# Mutating a nanobody against a DUF1488 domain protein

An arginine ends the chain of our target, a DUF1488 domain-containing protein from Segnochrobactrum spirostomi, placing a positive side chain beside the negative terminal carboxylate. It lies at a site built from both helices and loops.

Target sequence: MTLAFPNPSRSLDKMRNAVRFTGYDGMFEVPFLVDVRALVKSPVELRMSDSLETACLDTFDSMRNVIYAAAAKAYQNGRSAPYILTAADIR

Starting nanobody: QVQLQESGGGLVQAGGSLRLSCAASGNTDILFIMGWYRQAPGKEREFVAAITVKGNTFYADSVKGRFTISRDNAKNTVYLQMNSLKPEDTAVYYCASLNEDYWGQGTQVTVSS

Modelled complex:
Amino acid sequence: MTLAFPNPSRSLDKMRNAVRFTGYDGMFEVPFLVDVRALVKSPVELRMSDSLETACLDTFDSMRNVIYAAAAKAYQNGRSAPYILTAADIR
Amino acid sequence: QVQLQESGGGLVQAGGSLRLSCAASGNTDILFIMGWYRQAPGKEREFVAAITVKGNTFYADSVKGRFTISRDNAKNTVYLQMNSLKPEDTAVYYCASLNEDYWGQGTQVTVSS
Repeated sequence: MTLAFPNPSRSLDKMRNAVRFTGYDGMFEVPFLVDVRALVKSPVELRMSDSLETACLDTFDSMRNVIYAAAAKAYQNGRSAPYILTAADIR
Repeated sequence: QVQLQESGGGLVQAGGSLRLSCAASGNTDILFIMGWYRQAPGKEREFVAAITVKGNTFYADSVKGRFTISRDNAKNTVYLQMNSLKPEDTAVYYCASLNEDYWGQGTQVTVSS
């Protein structure tokens, strides 16, 4: 199984406090989340500001290779949907 | 391994200015969000300012308009320009990585009336 990430889009999911992105196993879409705390370890006040989205997405974009590698590892090793990546997964 | 070292703290009169520096050494390629926190005696550590590797900046409401964060990626250094200082800004200021768990030792800023 080879997981690919041809769609570079990502968005902040405020309800789940995570950034959404999508991988593909062939034609099958695999949704992923990466916890905001894996991207920004700031105090609560930053997480509640209008600036949270920009900080999270800037960090996501800077860490794409690491995030995609962690997603592929979670998909192959623990195959439990939903795939929610934590700070420990990102390394 | 990353080491963060603050400098530029000191004693200043209210209304004055200070510029803090945070020099990073070691494996600095992983420092995507850098920032400053402060802790006054008897208070919890609070967020002050942050800057991303793309240059986007964030500030606590208490310092907006008075403090400016910047970074020099070539020198692996983050700066905090503090203007219009108030006695309430008195604290130990810490440089930190917001996307990793690295902290400096802190530098004292004391603002006298």

Every structure and change in binding here comes from computation, not measurement. Residues are numbered sequentially along each chain, without an antibody numbering scheme. Each candidate is made from the baseline, the best design so far, and compared with it. The starting nanobody cannot be placed reliably on the target, so its contacts are unknown.

## Candidate 1: V53E

With V53E in CDR2, the nanobody is predicted to bind about as well as before. The glutamate accepts a hydrogen bond from target S62, which valine's hydrocarbon side chain cannot do. That bond brings no clear gain here, and the baseline keeps valine.

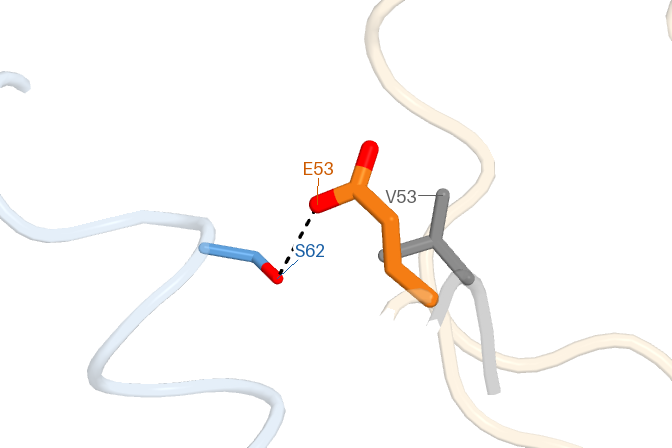
V53E beside target S62, with the old side chain gray, the new one orange and target residues blue. Only one of the repeated predictions is pictured each time, with dashes for its possible hydrogen bonds; only those that persist from model to model count as bonds in the text.

## Candidate 2: N56L and N99G

If N56L and N99G are tested together, they should come out behind the baseline. CDR2 trades a polar amide for a hydrophobic group, while CDR3 loses a side chain and gains flexibility. With no dependable structure, we cannot blame either mutation, and both are dropped.

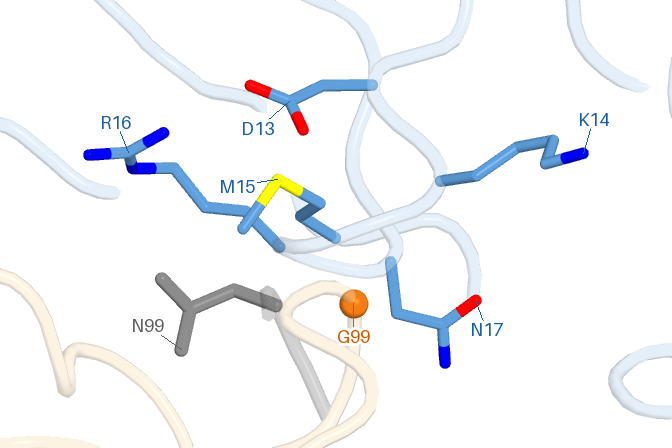
N99G near target D13, K14, M15, R16 and N17, with the old binder laid onto the new pose.

## Candidate 3: N99T

In silico, N99T should leave affinity roughly unchanged. Threonine, like asparagine, is small, neutral and able to hydrogen-bond, which may make it an even exchange in CDR3. The binder's placement remains uncertain, and asparagine stays.

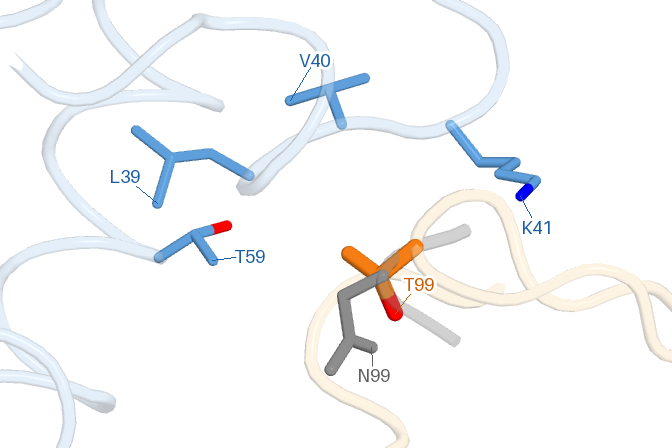
N99T with target L39, V40, K41 and T59.

## Candidate 4: K54G and L98T

Predicted binding after K54G and L98T is weaker. The pair removes a positive charge from CDR2 and hydrophobic bulk from CDR3. Either loss could matter, but there are no trustworthy contacts to separate them. Neither is kept.

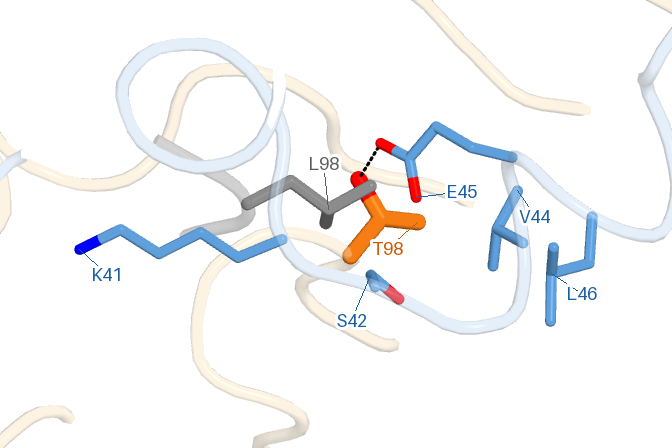
L98T with target K41, S42, V44, E45 and L46.

## Candidate 5: N99E

For N99E, modelled binding goes down. Glutamate adds a negative charge directly before the binder's own E100 and D101. Three acids in a row may suit CDR3 poorly, though the pose is too uncertain to confirm this. The baseline stands.

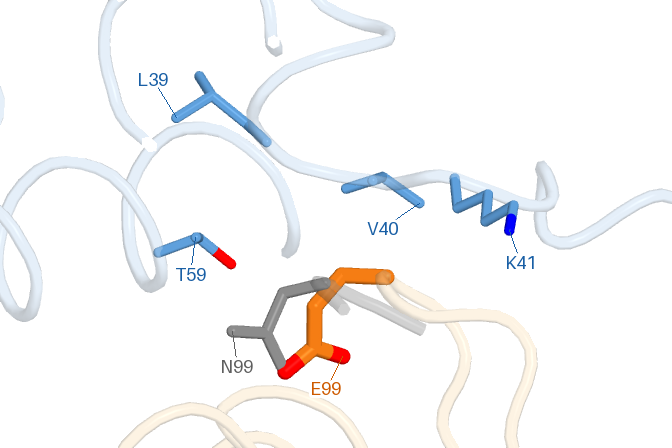
N99E with target L39, V40, K41 and T59.

## Candidate 6: V53R and L98P

It would seem that V53R and L98P leave predicted affinity lower. Arginine brings a long, positive side chain to CDR2, and proline restricts the CDR3 backbone and removes its amide hydrogen at that position. No reliable complex shows which matters, and both are discarded.

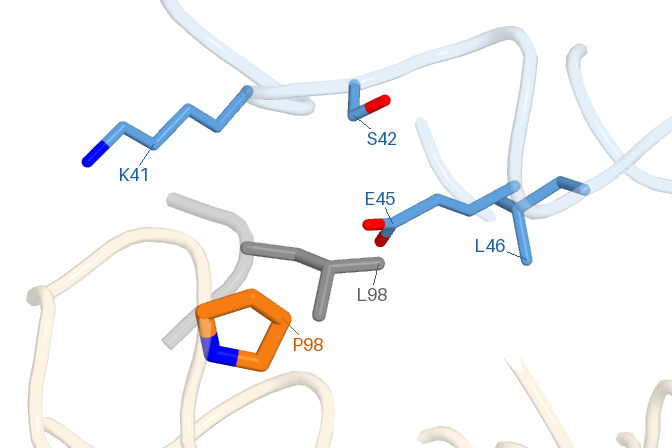
L98P with target K41, S42, E45 and L46.

## Candidate 7: F58S and L98W

With F58S and L98W in place, the model suggests poorer binding. CDR2 gives up an aromatic ring for a small hydroxyl group, while CDR3 gains the bulkiest side chain available. Their effects cannot be untangled without a settled pose, and the pair is set aside.

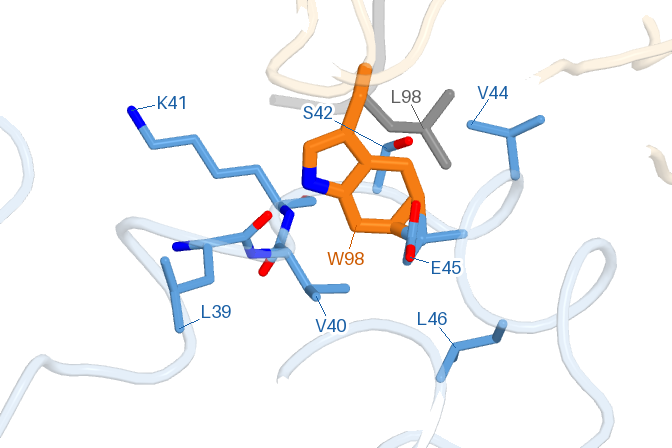
L98W with target L39, V40, K41, S42, V44, E45 and L46.

## Candidate 8: L98Y

On its own, L98Y is expected to fall behind the baseline. This isolates position 98 and suggests that leucine suits it better than a larger, rigid ring with a polar tip. No dependable contacts tell us why, and leucine remains.

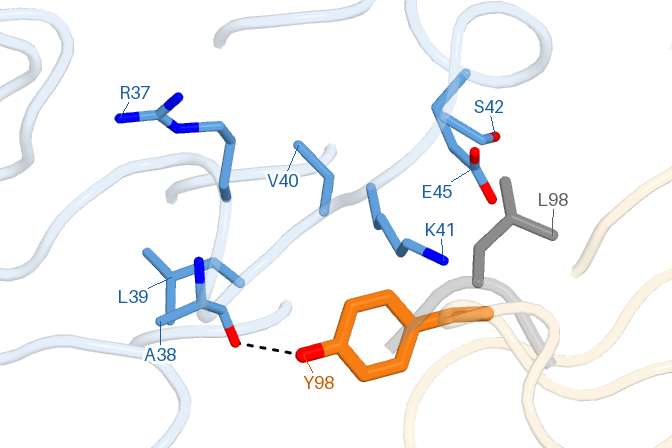
L98Y with target R37, A38, L39, V40, K41, S42 and E45.

## Candidate 9: K54Y

By calculation, K54Y should lower affinity. A neutral ring replaces the flexible, positive lysine in CDR2. The candidate containing K54G also lost ground, so the charge may be useful, although neither has a well-defined interface. Lysine stays.

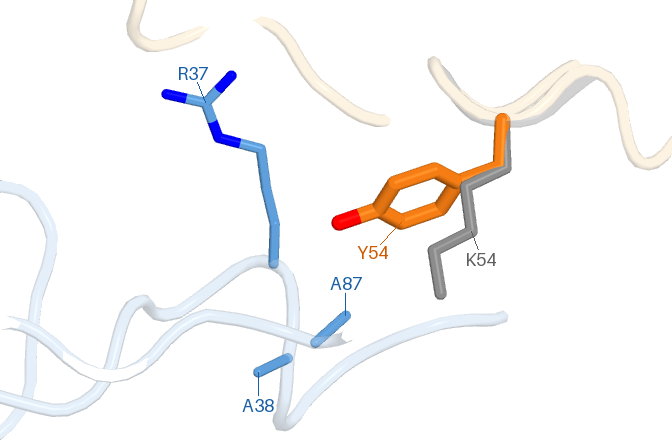
K54Y near target R37, A38 and A87, with the old binder laid onto the new pose.

## Candidate 10: N99P

Computed binding after N99P is weaker. Proline may force a bend that this part of CDR3 tolerates badly, but the binding geometry is unresolved. We keep the baseline.

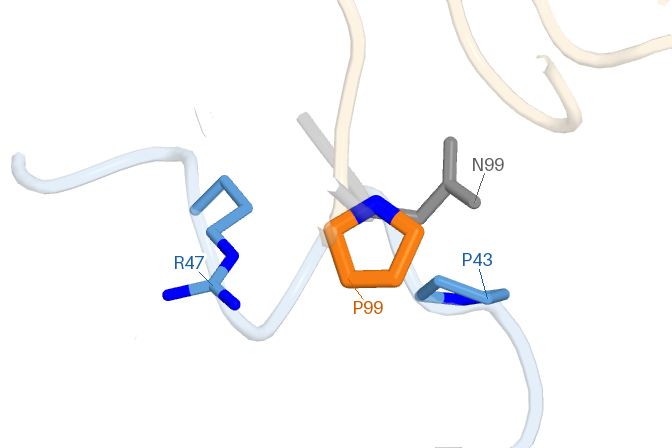
N99P near target P43 and R47, with the old binder laid onto the new pose.

## Candidate 11: F32G and D101E

For F32G with D101E, predicted binding drops. The first strips a ring from CDR1 and loosens its backbone, and the second lengthens a CDR3 acid by one carbon. The candidate has no convincing placement on the target and is not carried forward.

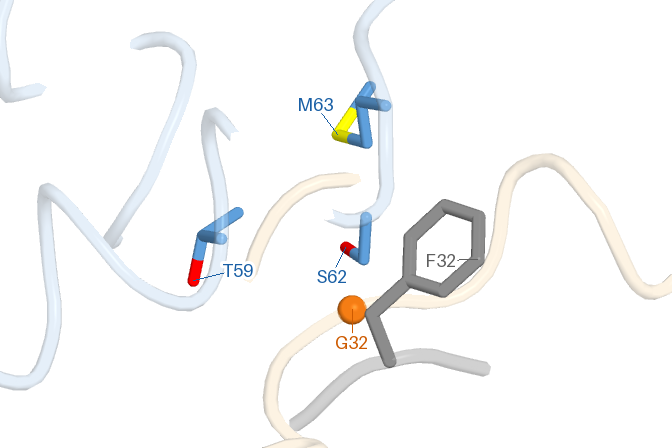
F32G with target T59, S62 and M63.

## Candidate 12: D101E

D101E alone appears to leave modelled affinity about where it was. The charge is preserved, and the contacts are still unknown. This points to F32G as the likelier cause of the previous loss. Aspartate stays.

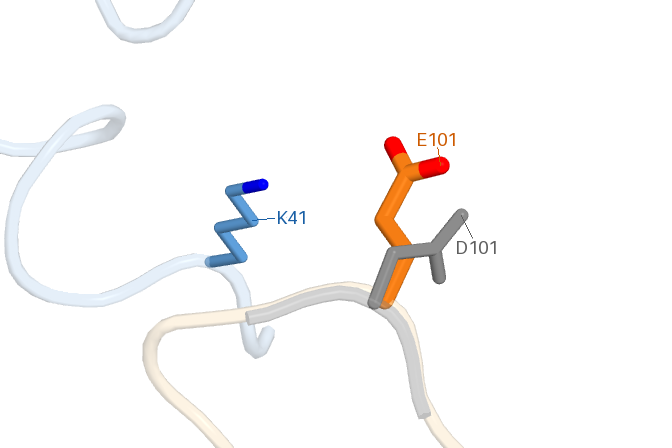
D101E with target K41.

## Candidate 13: F32P

With F32P in CDR1, the nanobody is predicted to bind better. The complex now has a credible structure, in which proline rests against T59, S62 and M63 on a target helix.

Shrinking the side chain is probably not the whole explanation, since the glycine candidate fared worse. Proline offers a compact nonpolar ring and a stiff backbone, which may let CDR1 lie close to the helix. F32P enters the baseline.

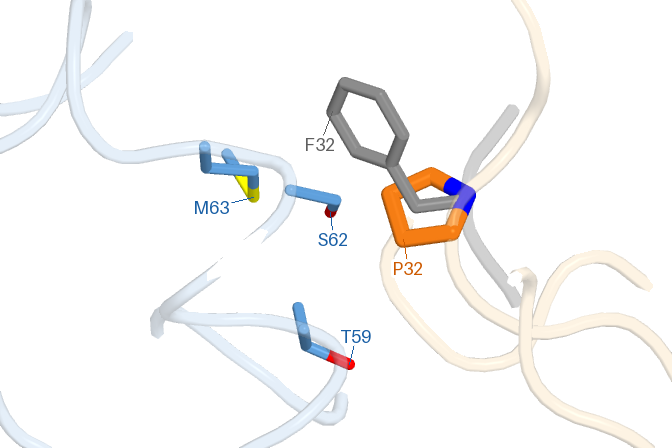
F32P with target T59, S62 and M63.

## Candidate 14: V53E

Tested on the baseline carrying P32, V53E should come out ahead. Valine only grazes target D58 and S62, whereas the longer glutamate reaches S62 with a hydrogen bond.

The same mutation makes the same bond in candidate 1, to little effect. Perhaps it pays only once P32 helps seat the binder on this helix. A neutral mutation can thus be worth retrying after its surroundings change. E53 is kept.

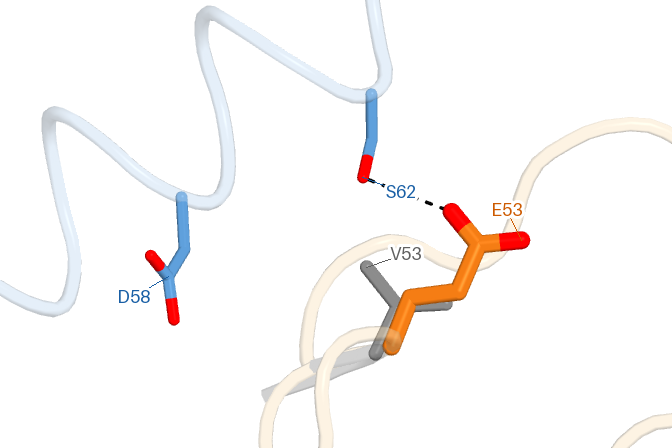
V53E with target D58 and S62.

## Candidate 15: N56S and N99Y

In silico, N56S and N99Y together should raise affinity by a large margin. In CDR2, N56 touches target T54 and hydrogen-bonds to D58. The shorter serine keeps that bond and gives up the T54 contact.

In CDR3, N99 only brushes target L39, V40, K41, T59 and M63. Tyrosine nestles against L39, T59, M63, I90 and the terminal arginine, R91, with which it also forms a backbone hydrogen bond. A broad ring suits this largely hydrophobic patch, which the smaller or charged residues tried earlier would presumably fill poorly.

Elsewhere, binder E100 loses its salt bridge to R91, and binder K54 no longer packs against target D61, though the two are linked by a salt bridge. The new contacts make tyrosine a plausible source of the gain, but neither mutation is tested alone. Both join the baseline.

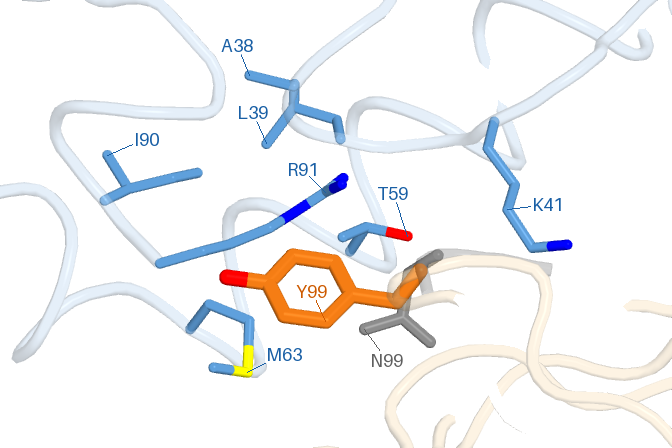
N99Y with target A38, L39, K41, T59, M63, I90 and R91.

## Candidate 16: F58Y and D101Y

For F58Y with D101Y, computed binding falls sharply. In the baseline, F58 of CDR2 lies against target L46, S51, T54 and A55, and D101 of CDR3 forms a salt bridge with target K41. The candidate can no longer be positioned reliably.

An added hydroxyl may crowd the surface around F58, and tyrosine at 101 cannot supply the negative charge that glutamate preserves. Either or both could be responsible, and neither is kept.

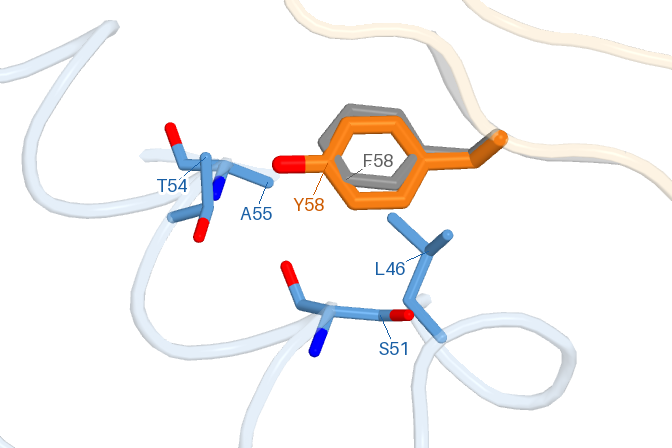
F58Y with target L46, S51, T54 and A55, the variant laid onto the earlier design's pose.

## Candidate 17: T52V

It would seem that T52V leaves predicted affinity far lower. T52 in CDR2 both presses against target D58 and hydrogen-bonds to it. Valine has almost the same shape but swaps the hydroxyl for a methyl group, and the well-defined complex disappears. The likely lesson is that an aspartate covered by the binder needs a polar partner. Threonine stays.

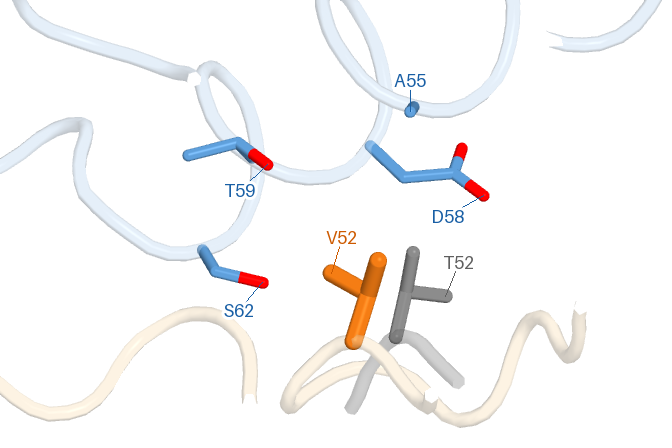
T52V with target A55, D58, T59 and S62.

## What this target wants from a binder

The best design carries F32P, V53E, N56S and N99Y. It is predicted to bind far better than the starting nanobody, and its interface is modelled with confidence.

Final nanobody: QVQLQESGGGLVQAGGSLRLSCAASGNTDILPIMGWYRQAPGKEREFVAAITEKGSTFYADSVKGRFTISRDNAKNTVYLQMNSLKPEDTAVYYCASLYEDYWGQGTQVTVSS

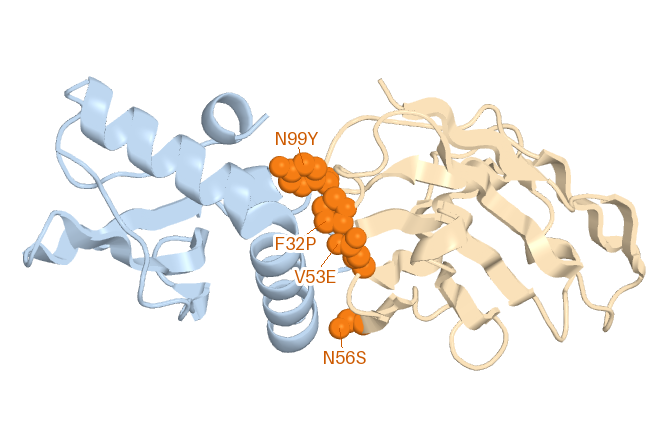
The whole final complex, with the target pale blue, the binder pale orange and the side chains that differ from the start as orange spheres.

Along the target helix, the predictions favor polar partners from CDR2. Hydroxyls at binder positions 52 and 56 bond to target D58, and glutamate at 53 bonds to S62. Lysine at 54 pairs with D61, despite sitting near the like-charged target R10.

The nonpolar surfaces are best served by rings: a compact proline at binder position 32 against T59 and M63, phenylalanine at 58 against L46 and A55, and tyrosine at 99 among L39, M63, I90 and R91. Target K41 anchors CDR3 through a salt bridge with the acid at 101 and a backbone-to-backbone hydrogen bond with L98, where no replacement tried helps. Framework F47 adds contact with target E45, and binder E100 leans on R91.

Above all, the predictions argue against removing the hydroxyl at 52 or putting tyrosine at 58 and 101 together. They also disfavor tyrosine at 54 or 98, glutamate or proline at 99, and probably glycine at 32.